A glutamate on a helix, with a tyrosine beside it and a hydrophobic patch nearby, marked the site on this target, an unannotated protein from Actinomycetota. The sequence shown may be a single domain of that protein.

Target: MDDNGYLAITDRIKDMFIVGGFNAYPAEIENALLTHPSVAQVAVVGQPDDRLGEVGHAFVVLRTEQTVSEQELIEWSRQCMANYKVPRHVTFVDLLPLNASGKVLKYELRARTLG

Starting antibody Fv: VH: EVQLVESGGGLVQPGGSLRLSCAASGFTFSNYYMNWVRQAPGKGLEWVGEIETKSDGSTTHYAESVKGRFTISRDDSKNSLYLQMNSLKTEDTAVYYCARTDGDAETDDYFQTGLDPWGQGTTVTVSS VL: DIVMTQTPLSLSVTPGQPASISCKSSQSLVSFSGIDYLNWVLQKPGQSPQRLIYEASNRSSGVPDRFSGSGSGTDFTLKISRVEAEDVGVYYCMQNEGAATFGQGTKLEIK

In silico complex, binder last:
């Protein structure tokens, strides 16, 4: 019951987006995506969506010499998470933007989804 | 109105210690990364360090010139930023400013858009 | 550390004339999002610093439109289209993509 557990330590309150009235927590989605054998790193942000308010956008760094398409990763995600949590967009990147402490700069990811 | 007010400056001997405070008002202090910047007499601005929000782990970062001697902390219940300065050197003589990293880190709107606002500064003199 | 280099270090300008200050960074400041996180800061005599420009070209609230920033990557410029007496002070460029660093400052004086 980690999503519903008291004092859910891995998900900060500020790091959340809303999909059709449901709370989506990037850390939960990221942890699931990290179990994919081709995924080395991932960060998930909410992106505006006309129908749902927001949808998930995953920024993925692949393991060396691995390939997977956006569609393949989305379909894989349907097998391991509730539909509202499934990212509707996937962007593959060479590196994630980090601050000095190694934390992902999610505002950089959000800015990229808007433009 | 957004304000930052530093205090705790003074005269101290080399090797001594001093603790600076910065009182914040007019914004949700706990949502913002906070910084210390100093200016030696007649010199330019030098970044001292940054502290992240509690939700980001209150992680601190320091300029090499102060690493190991200075410690930044925050108390969100008091809207206050602190700088503990140990093993002070004459080169640490400066006006010390606190400054807010502009961008609300709790809404993912943090853009690293520099430091705004700045406090009025507090003077530290390290002299034998 | 990213080194920020300003030129000139001192500038004497007749009132009403333009002024231009250059800032070079030792590394590209283009972020993941394509935004250049280059800032300009003014310190007027006897005052604390205040931000003028963020994201290379955006004026902070209350900053007159005679101030403009431009540039990208490693080369940035602050321009004042018509220098006024109140513009006297020291101008710093700065970046905070990591450990924040400042240029040496450019002292602007009225001739």
């Amino acid at each position: 019951m980690d999503d519903n557990g008291y004092l859910a330590i891995t998900d900060r309150i500020k790091d959340m987006f809303i999909v059709g009235g449901f709370n989506a927590y990037p850390a939960e989605i990221e942890n699931a995506l990290l179990t994919h054998p081709s995924v080395a790193q991932v960060a998930v942000v909410g992106q505006p969506d006309d129908r749902l308010g927001e949808v998930g956008h995953a920024f993925v760094v692949l393991r060396t010499e691995q390939t997977v398409s956006e569609q393949e990763l989305i379909e894989w995600s349907r097998q391991c998470m509730a539909n509202y949590k499934v990212p509707r967009h996937v962007t593959f990147v060479d590196l994630l933007p980090l601050n000095a402490s190694g934390k992902v700069l999610k505002y950089e990811l959000r800015a990229r989804t808007l433009g | 109105e957004v304000q930052l007010v530093e205090s705790g400056g003074g005269l101290v001997q080399p090797g001594g210690s001093l603790r600076l405070s910065c009182a914040a008002s007019g914004f949700t202090f706990s949502n913002y990364y906070m910084n210390w910047v100093r200016q030696a007499p007649g010199k330019g601005l030098e970044w001292v360090g940054e502290i992240e929000t509690k939700s980001d782990g209150s992680t601190t970062h320091y300029a090499e010139s102060v690493k190991g001697r200075f410690t930044i902390s925050r108390d969100d219940s008091k809207n206050s930023l602190y700088l503990q300065m140990n093993s002070l050197k004459t080169e640490d003589t400066a006006v010390y400013y606190c400054a807010r990293t502009d961008g609300d880190a709790e809404t993912d709107d943090y853009f690293q858009t520099g430091l705004d606002p700045w406090g009025q500064g507090t003077t530290v003199t390290v002299s034998s | 550390d990213i080194v920020m280099t300003q030129t000139p270090l001192s500038l004497s300008v007749t009132p009403g004339q333009p002024a231009s200050i250059s800032c070079k960074s030792s590394q590209s400041l283009v972020s993941f999002s394509g935004i250049d996180y280059l800032n300009w800061v003014l310190q007027k005599p006897g005052q604390s610093p205040q931000r003028l420009i963020y994201e290379a070209s955006n004026r902070s609230s209350g900053v007159p439109d005679r101030f403009s920033g431009s540039g990208s990557g490693t080369d940035f410029t602050l321009k004042i289209s018509r220098v006024e007496a109140e513009d006297v002070g020291v101008y710093y460029c700065m970046q905070n993509e990591g450990a924040a660093t400042f240029g040496q400052g450019t002292k602007l004086e009225i001739k």

All structures and binding outcomes were computed, and none came from measurement. Residues are numbered sequentially along each chain shown, not by an antibody scheme.

In the starting model, light-chain Ser31, Phe32, Ser33 and Tyr37 of CDR-L1 all hydrogen-bonded to that glutamate, the target's Glu108. Heavy-chain CDR-H3 covered the target's Tyr107 and paired with its Arg110, while CDR-H2 reached the target loop running from Asn99 to Lys103.

## Round 1: light-chain Ile35Lys

Light-chain Ile35Lys was a predicted improvement on the starting design. The CDR-L1 isoleucine had made no steady target contact, and the lysine only grazed the target's Ala111. The pose shifted, however: heavy-chain His61 gained a hydrogen bond to the target's Ser101, and heavy-chain Asp108 stopped packing against the target's Arg110. The benefit may therefore have been indirect. The mutation was carried forward.

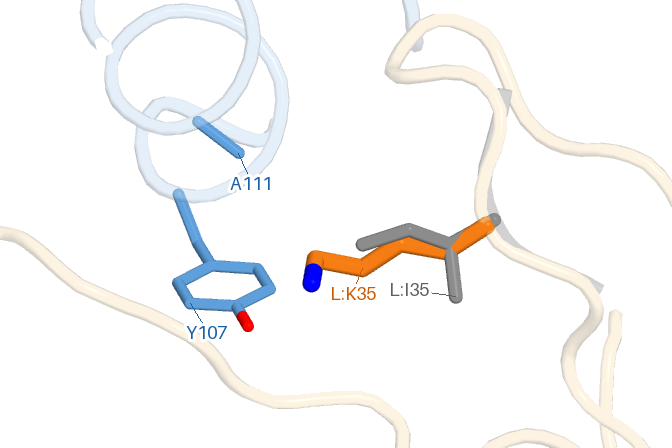
Light-chain Ile35Lys near the target's Tyr107 and Ala111, with the old side chain gray, the new one orange and target residues blue. Dashes in these pictures mark polar contacts in a single prediction; the text counts only contacts that most of the models share.

## Round 2: heavy-chain Phe111Pro

As a result of heavy-chain Phe111Pro, predicted affinity was essentially neither gained nor lost. Both residues lay against the target's Tyr107, suggesting that this CDR-H3 contact did not require an aromatic ring. Phenylalanine was retained.

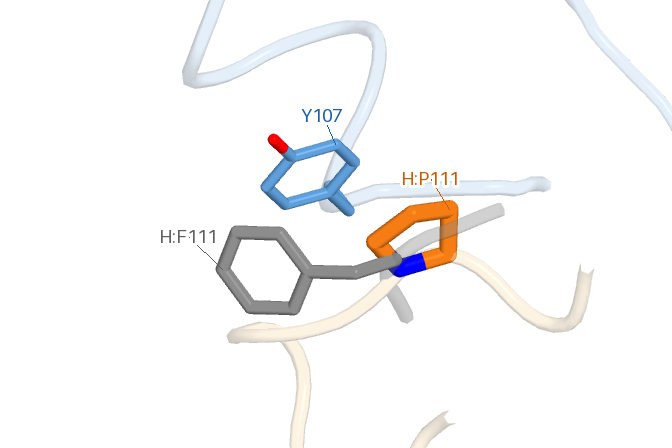
Heavy-chain Phe111Pro beside the target's Tyr107.

## Round 3: heavy-chain Glu52Gly and light-chain Ser33Gly

Heavy-chain Glu52Gly and light-chain Ser33Gly were evaluated together, and the variant was predicted to bind far more loosely than the best design so far. The glutamate had hydrogen-bonded to the target's Ser101, and the serine to the target's Glu108 through both backbone and side chain. The variant could not be placed reliably. Glycine removes side-chain bonds and makes loops more flexible, but neither mutation could be blamed alone. Both were dropped.

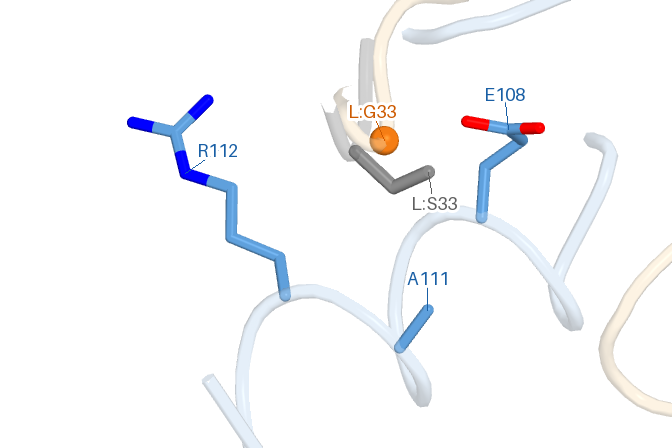
Light-chain Ser33Gly, with the variant laid onto the earlier pose, near the target's Glu108, Ala111 and Arg112.

## Round 4: heavy-chain Asp56Gln

Heavy-chain Asp56Gln was a large predicted regression from the best design so far. The CDR-H2 aspartate had formed salt bridges with the target's Arg12 and Lys103, whereas glutamine yielded no dependable pose. A longer, neutral amide probably could not replace a negative charge facing this basic patch. Aspartate stayed.

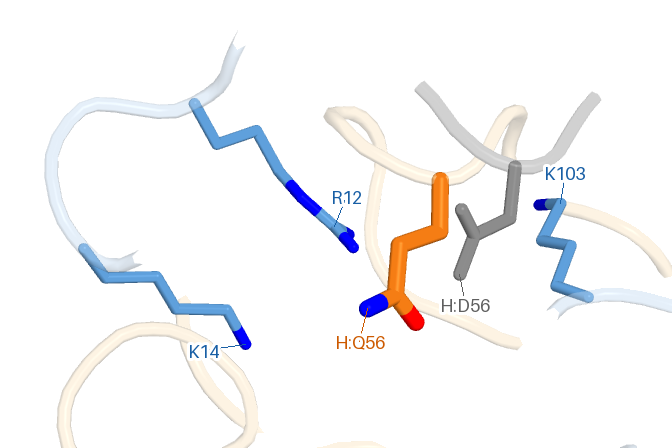
Heavy-chain Asp56Gln among the target's Arg12, Lys14 and Lys103.

## Round 5: heavy-chain Ala105Trp

With heavy-chain Ala105Trp, modelled affinity fell. The alanine's backbone had hydrogen-bonded to the target's Lys103, while the tryptophan leaned on the target's Arg12 instead. Heavy-chain Asp109 gained contact with the target's Tyr107, but heavy-chain Tyr33 lost a hydrogen bond to the target's Asn99. The added packing apparently did not repay the lost polar bonds, and the mutation was set aside.

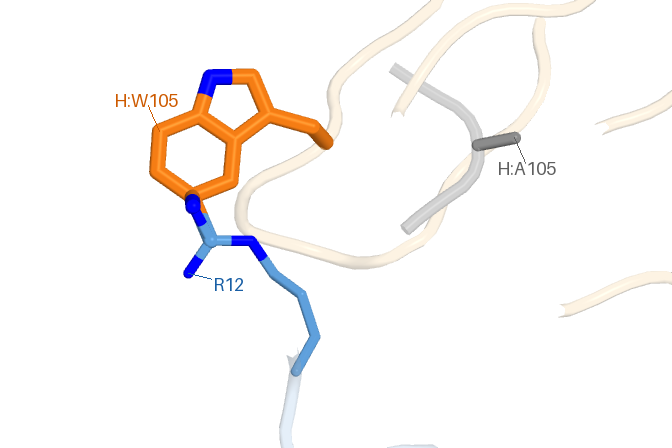
Heavy-chain Ala105Trp near the target's Arg12, with the old binder laid onto the new pose.

## Round 6: light-chain Ser33Arg

Light-chain Ser33Arg gave a binder predicted to be far looser than the best design so far. The serine had fitted closely against the target's Glu108, and the arginine variant had no trustworthy placement. Although arginine could pair with glutamate in principle, its length probably disrupted the short-range hydrogen bonding. Serine was kept.

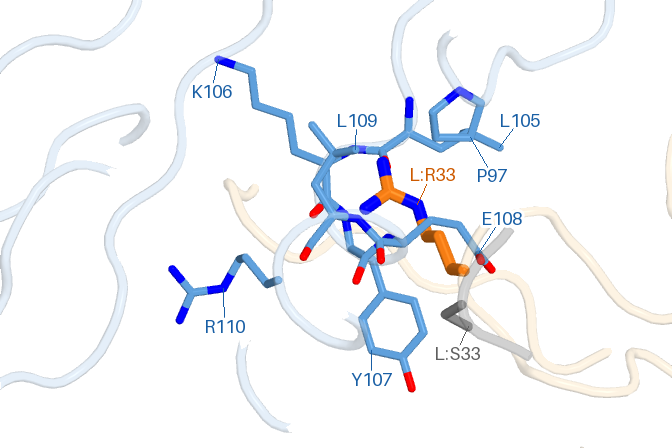
Light-chain Ser33Arg, with the variant laid onto the earlier pose, near the target's Pro97, Tyr107, Glu108 and Leu109.

## Round 7: light-chain Ala99Leu

Light-chain Ala99Leu was a computed improvement on the best design so far. The CDR-L3 alanine had made no lasting contact, whereas leucine reached the target's Ala100, plausibly burying more nonpolar surface. Heavy-chain Glu106 also gained a salt bridge to the target's Lys14, and heavy-chain Asp108 again met the target's Arg110, while heavy-chain Asp56 lost its bridge to the target's Arg12. Leucine was carried forward.

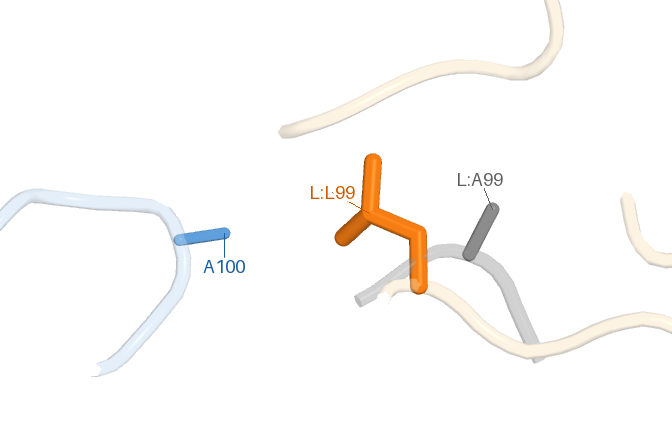
Light-chain Ala99Leu beside the target's Ala100.

## Round 8: heavy-chain Gln112Pro

As a result of heavy-chain Gln112Pro, predicted affinity rose. By this stage the glutamine only brushed the target's Tyr107, whereas proline packed against it and may also have stiffened CDR-H3. Heavy-chain Phe111 gained contact with the target's Glu108. In CDR-H2, heavy-chain Glu52 traded its hydrogen bond to the target's Ser101 for a salt bridge to the target's Lys103. Heavy-chain Asp56 exchanged its salt bridge and packing with that lysine for a backbone hydrogen bond. Proline was adopted.

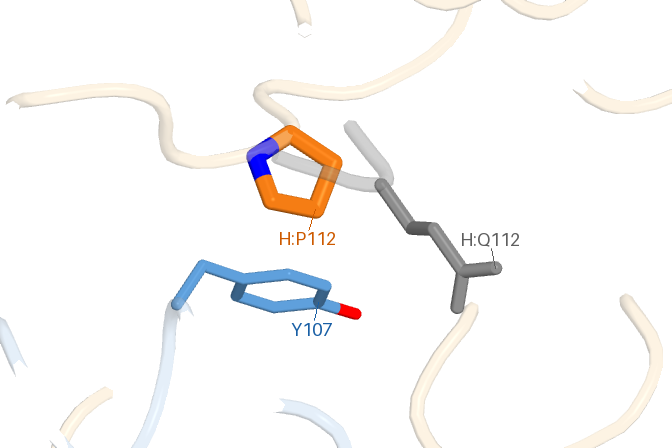
Heavy-chain Gln112Pro beside the target's Tyr107.

## Round 9: light-chain Phe32Leu

When light-chain Phe32Leu was evaluated, the variant was predicted to bind far more loosely than the best design so far. The phenylalanine had nestled among the target's Phe59, Val93, Pro97, Glu108, Leu109 and Arg112. With leucine, the binding mode was uncertain. Hydrophobicity alone seemed insufficient, perhaps because a smaller, branched side chain could not fill the space of a flat ring. Phenylalanine stayed.

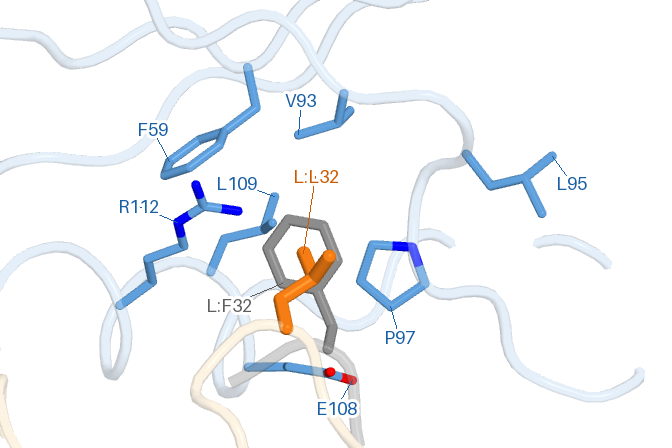
Light-chain Phe32Leu among the target's Phe59, Val93, Pro97, Leu109 and Arg112.

## Round 10: light-chain Ser33Trp

Light-chain Ser33Trp was a steep predicted regression from the best design so far. The serine had hydrogen-bonded to the target's Glu108 and rested on its Ala111. No convincing complex emerged with tryptophan, which lacks the hydroxyl and was probably too bulky so near the helix. It was discarded.

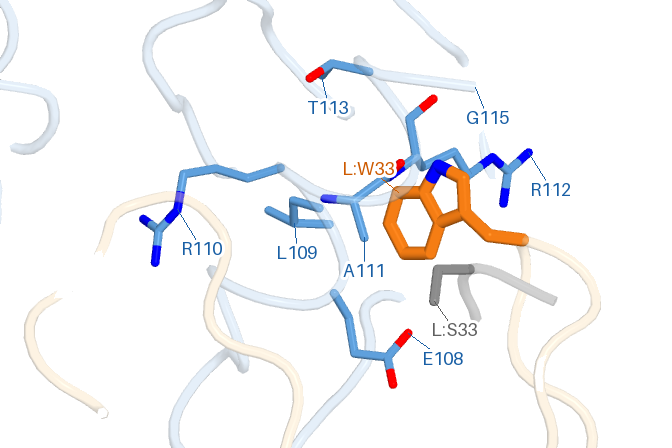
Light-chain Ser33Trp, with the variant laid onto the earlier pose, near the target's Glu108, Ala111 and Arg112.

## Round 11: light-chain Ser33Asn

With light-chain Ser33Asn, expected affinity dropped sharply. The serine's bonds to the target's Glu108 gave way to an unresolved pose, even though asparagine is fairly small and can donate hydrogen bonds. Together with the other substitutions here, this suggested that serine's exact size and hydroxyl geometry mattered. Serine was retained.

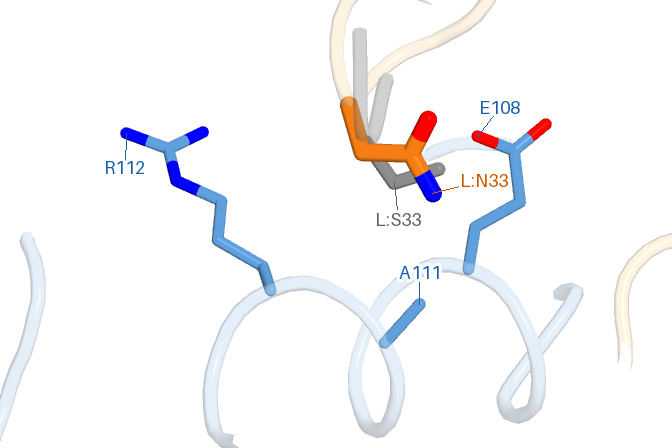
Light-chain Ser33Asn near the target's Glu108, Ala111 and Arg112.

## Round 12: light-chain Asp36Thr

Light-chain Asp36Thr produced a binder modelled as about as tight as the best design so far. Neither residue made a steady target contact, which may explain the tolerance. Light-chain Ser33 gained packing against the target's Glu108 without evident benefit. The mutation was not carried forward.

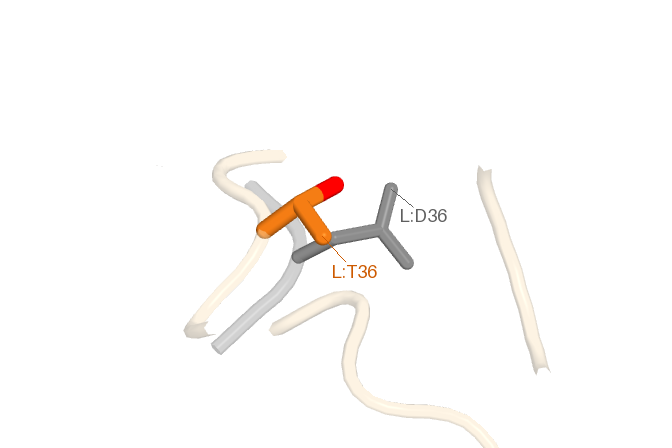
Light-chain Asp36Thr, with no target residue close enough to be drawn.

## Round 13: light-chain Phe32Tyr

Light-chain Phe32Tyr was a large computed regression from the best design so far. Tyrosine still touched the target's Pro97, Glu108, Leu109 and Arg112, and added contact with its Leu95 and a hydrogen bond to its Arg112. However, it lost the target's Phe59 and Val93, along with the backbone bond to the target's Glu108. The hydroxyl probably kept the ring from seating against the nonpolar part of the pocket. Phenylalanine was kept.

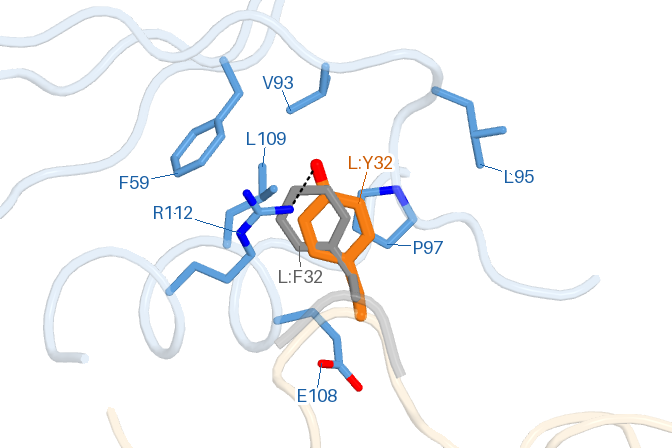
Light-chain Phe32Tyr among the target's Phe59, Val93, Leu95, Pro97 and Arg112.

## Round 14: heavy-chain Asp108Gln and light-chain Tyr37Arg

As a result of heavy-chain Asp108Gln and light-chain Tyr37Arg together, predicted affinity increased. The glutamine kept the aspartate's backbone hydrogen bond to the target's Arg110 and added packing against it. It also removed a negative charge that had lain near the target's Asp15 in the starting model. The tyrosine had hydrogen-bonded to and packed against the target's Glu108, while the arginine only skimmed that residue and the target's Tyr107.

Elsewhere, light-chain Ser33 gained contact with the target's Arg112, light-chain Phe32 lost its backbone bond to the target's Glu108, and light-chain Glu97 came close to that like-charged residue. These mixed changes did not clearly explain the gain, and neither mutation was tested alone. Both were kept.

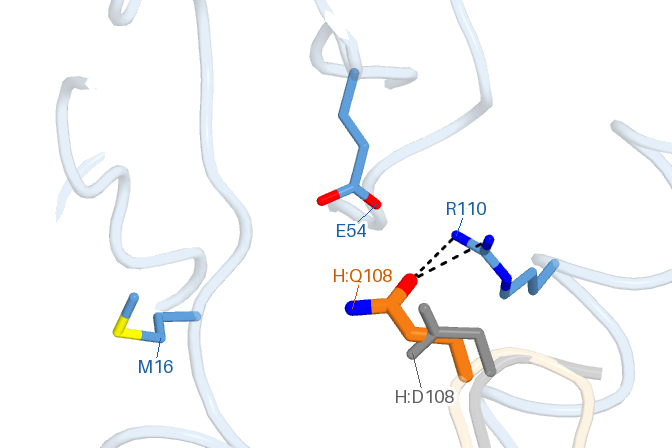
Heavy-chain Asp108Gln near the target's Met16, Glu54 and Arg110.

## The resulting design

The best design overall carried light-chain Ile35Lys, Tyr37Arg and Ala99Leu with heavy-chain Asp108Gln and Gln112Pro. It was predicted to bind far better than the start, and its interface was modelled with confidence.

Final sequence: VH: EVQLVESGGGLVQPGGSLRLSCAASGFTFSNYYMNWVRQAPGKGLEWVGEIETKSDGSTTHYAESVKGRFTISRDDSKNSLYLQMNSLKTEDTAVYYCARTDGDAETQDYFPTGLDPWGQGTTVTVSS VL: DIVMTQTPLSLSVTPGQPASISCKSSQSLVSFSGKDRLNWVLQKPGQSPQRLIYEASNRSSGVPDRFSGSGSGTDFTLKISRVEAEDVGVYYCMQNEGLATFGQGTKLEIK

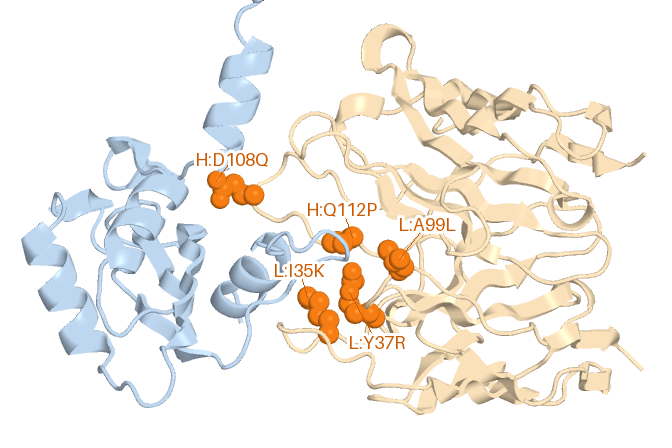
The whole final complex, with the target pale blue, the binder pale orange and side chains that differ from the start as orange spheres.

## What the predictions favored

The predictions favored phenylalanine at light-chain 32, filling the pocket lined by the target's Phe59, Val93 and Leu109, and serine at light-chain 33, hydrogen-bonding to the target's Glu108. They also favored an acid at heavy-chain 56 facing the target's basic patch. In the final model, heavy-chain Asp56 and Glu106 paired with the target's Lys14, heavy-chain Glu52 with the target's Lys103, and heavy-chain Asp109 with the target's Arg110.

Around these anchors, modest nonpolar contacts were preferred: light-chain Leu99 on the target's Ala100, and heavy-chain Pro112 joining heavy-chain Tyr110 and Phe111 on the target's Tyr107. The changes to avoid, by these predictions, were shrinking or hydroxylating light-chain Phe32, replacing light-chain Ser33, neutralizing heavy-chain Asp56, and placing a bulky ring at heavy-chain 105.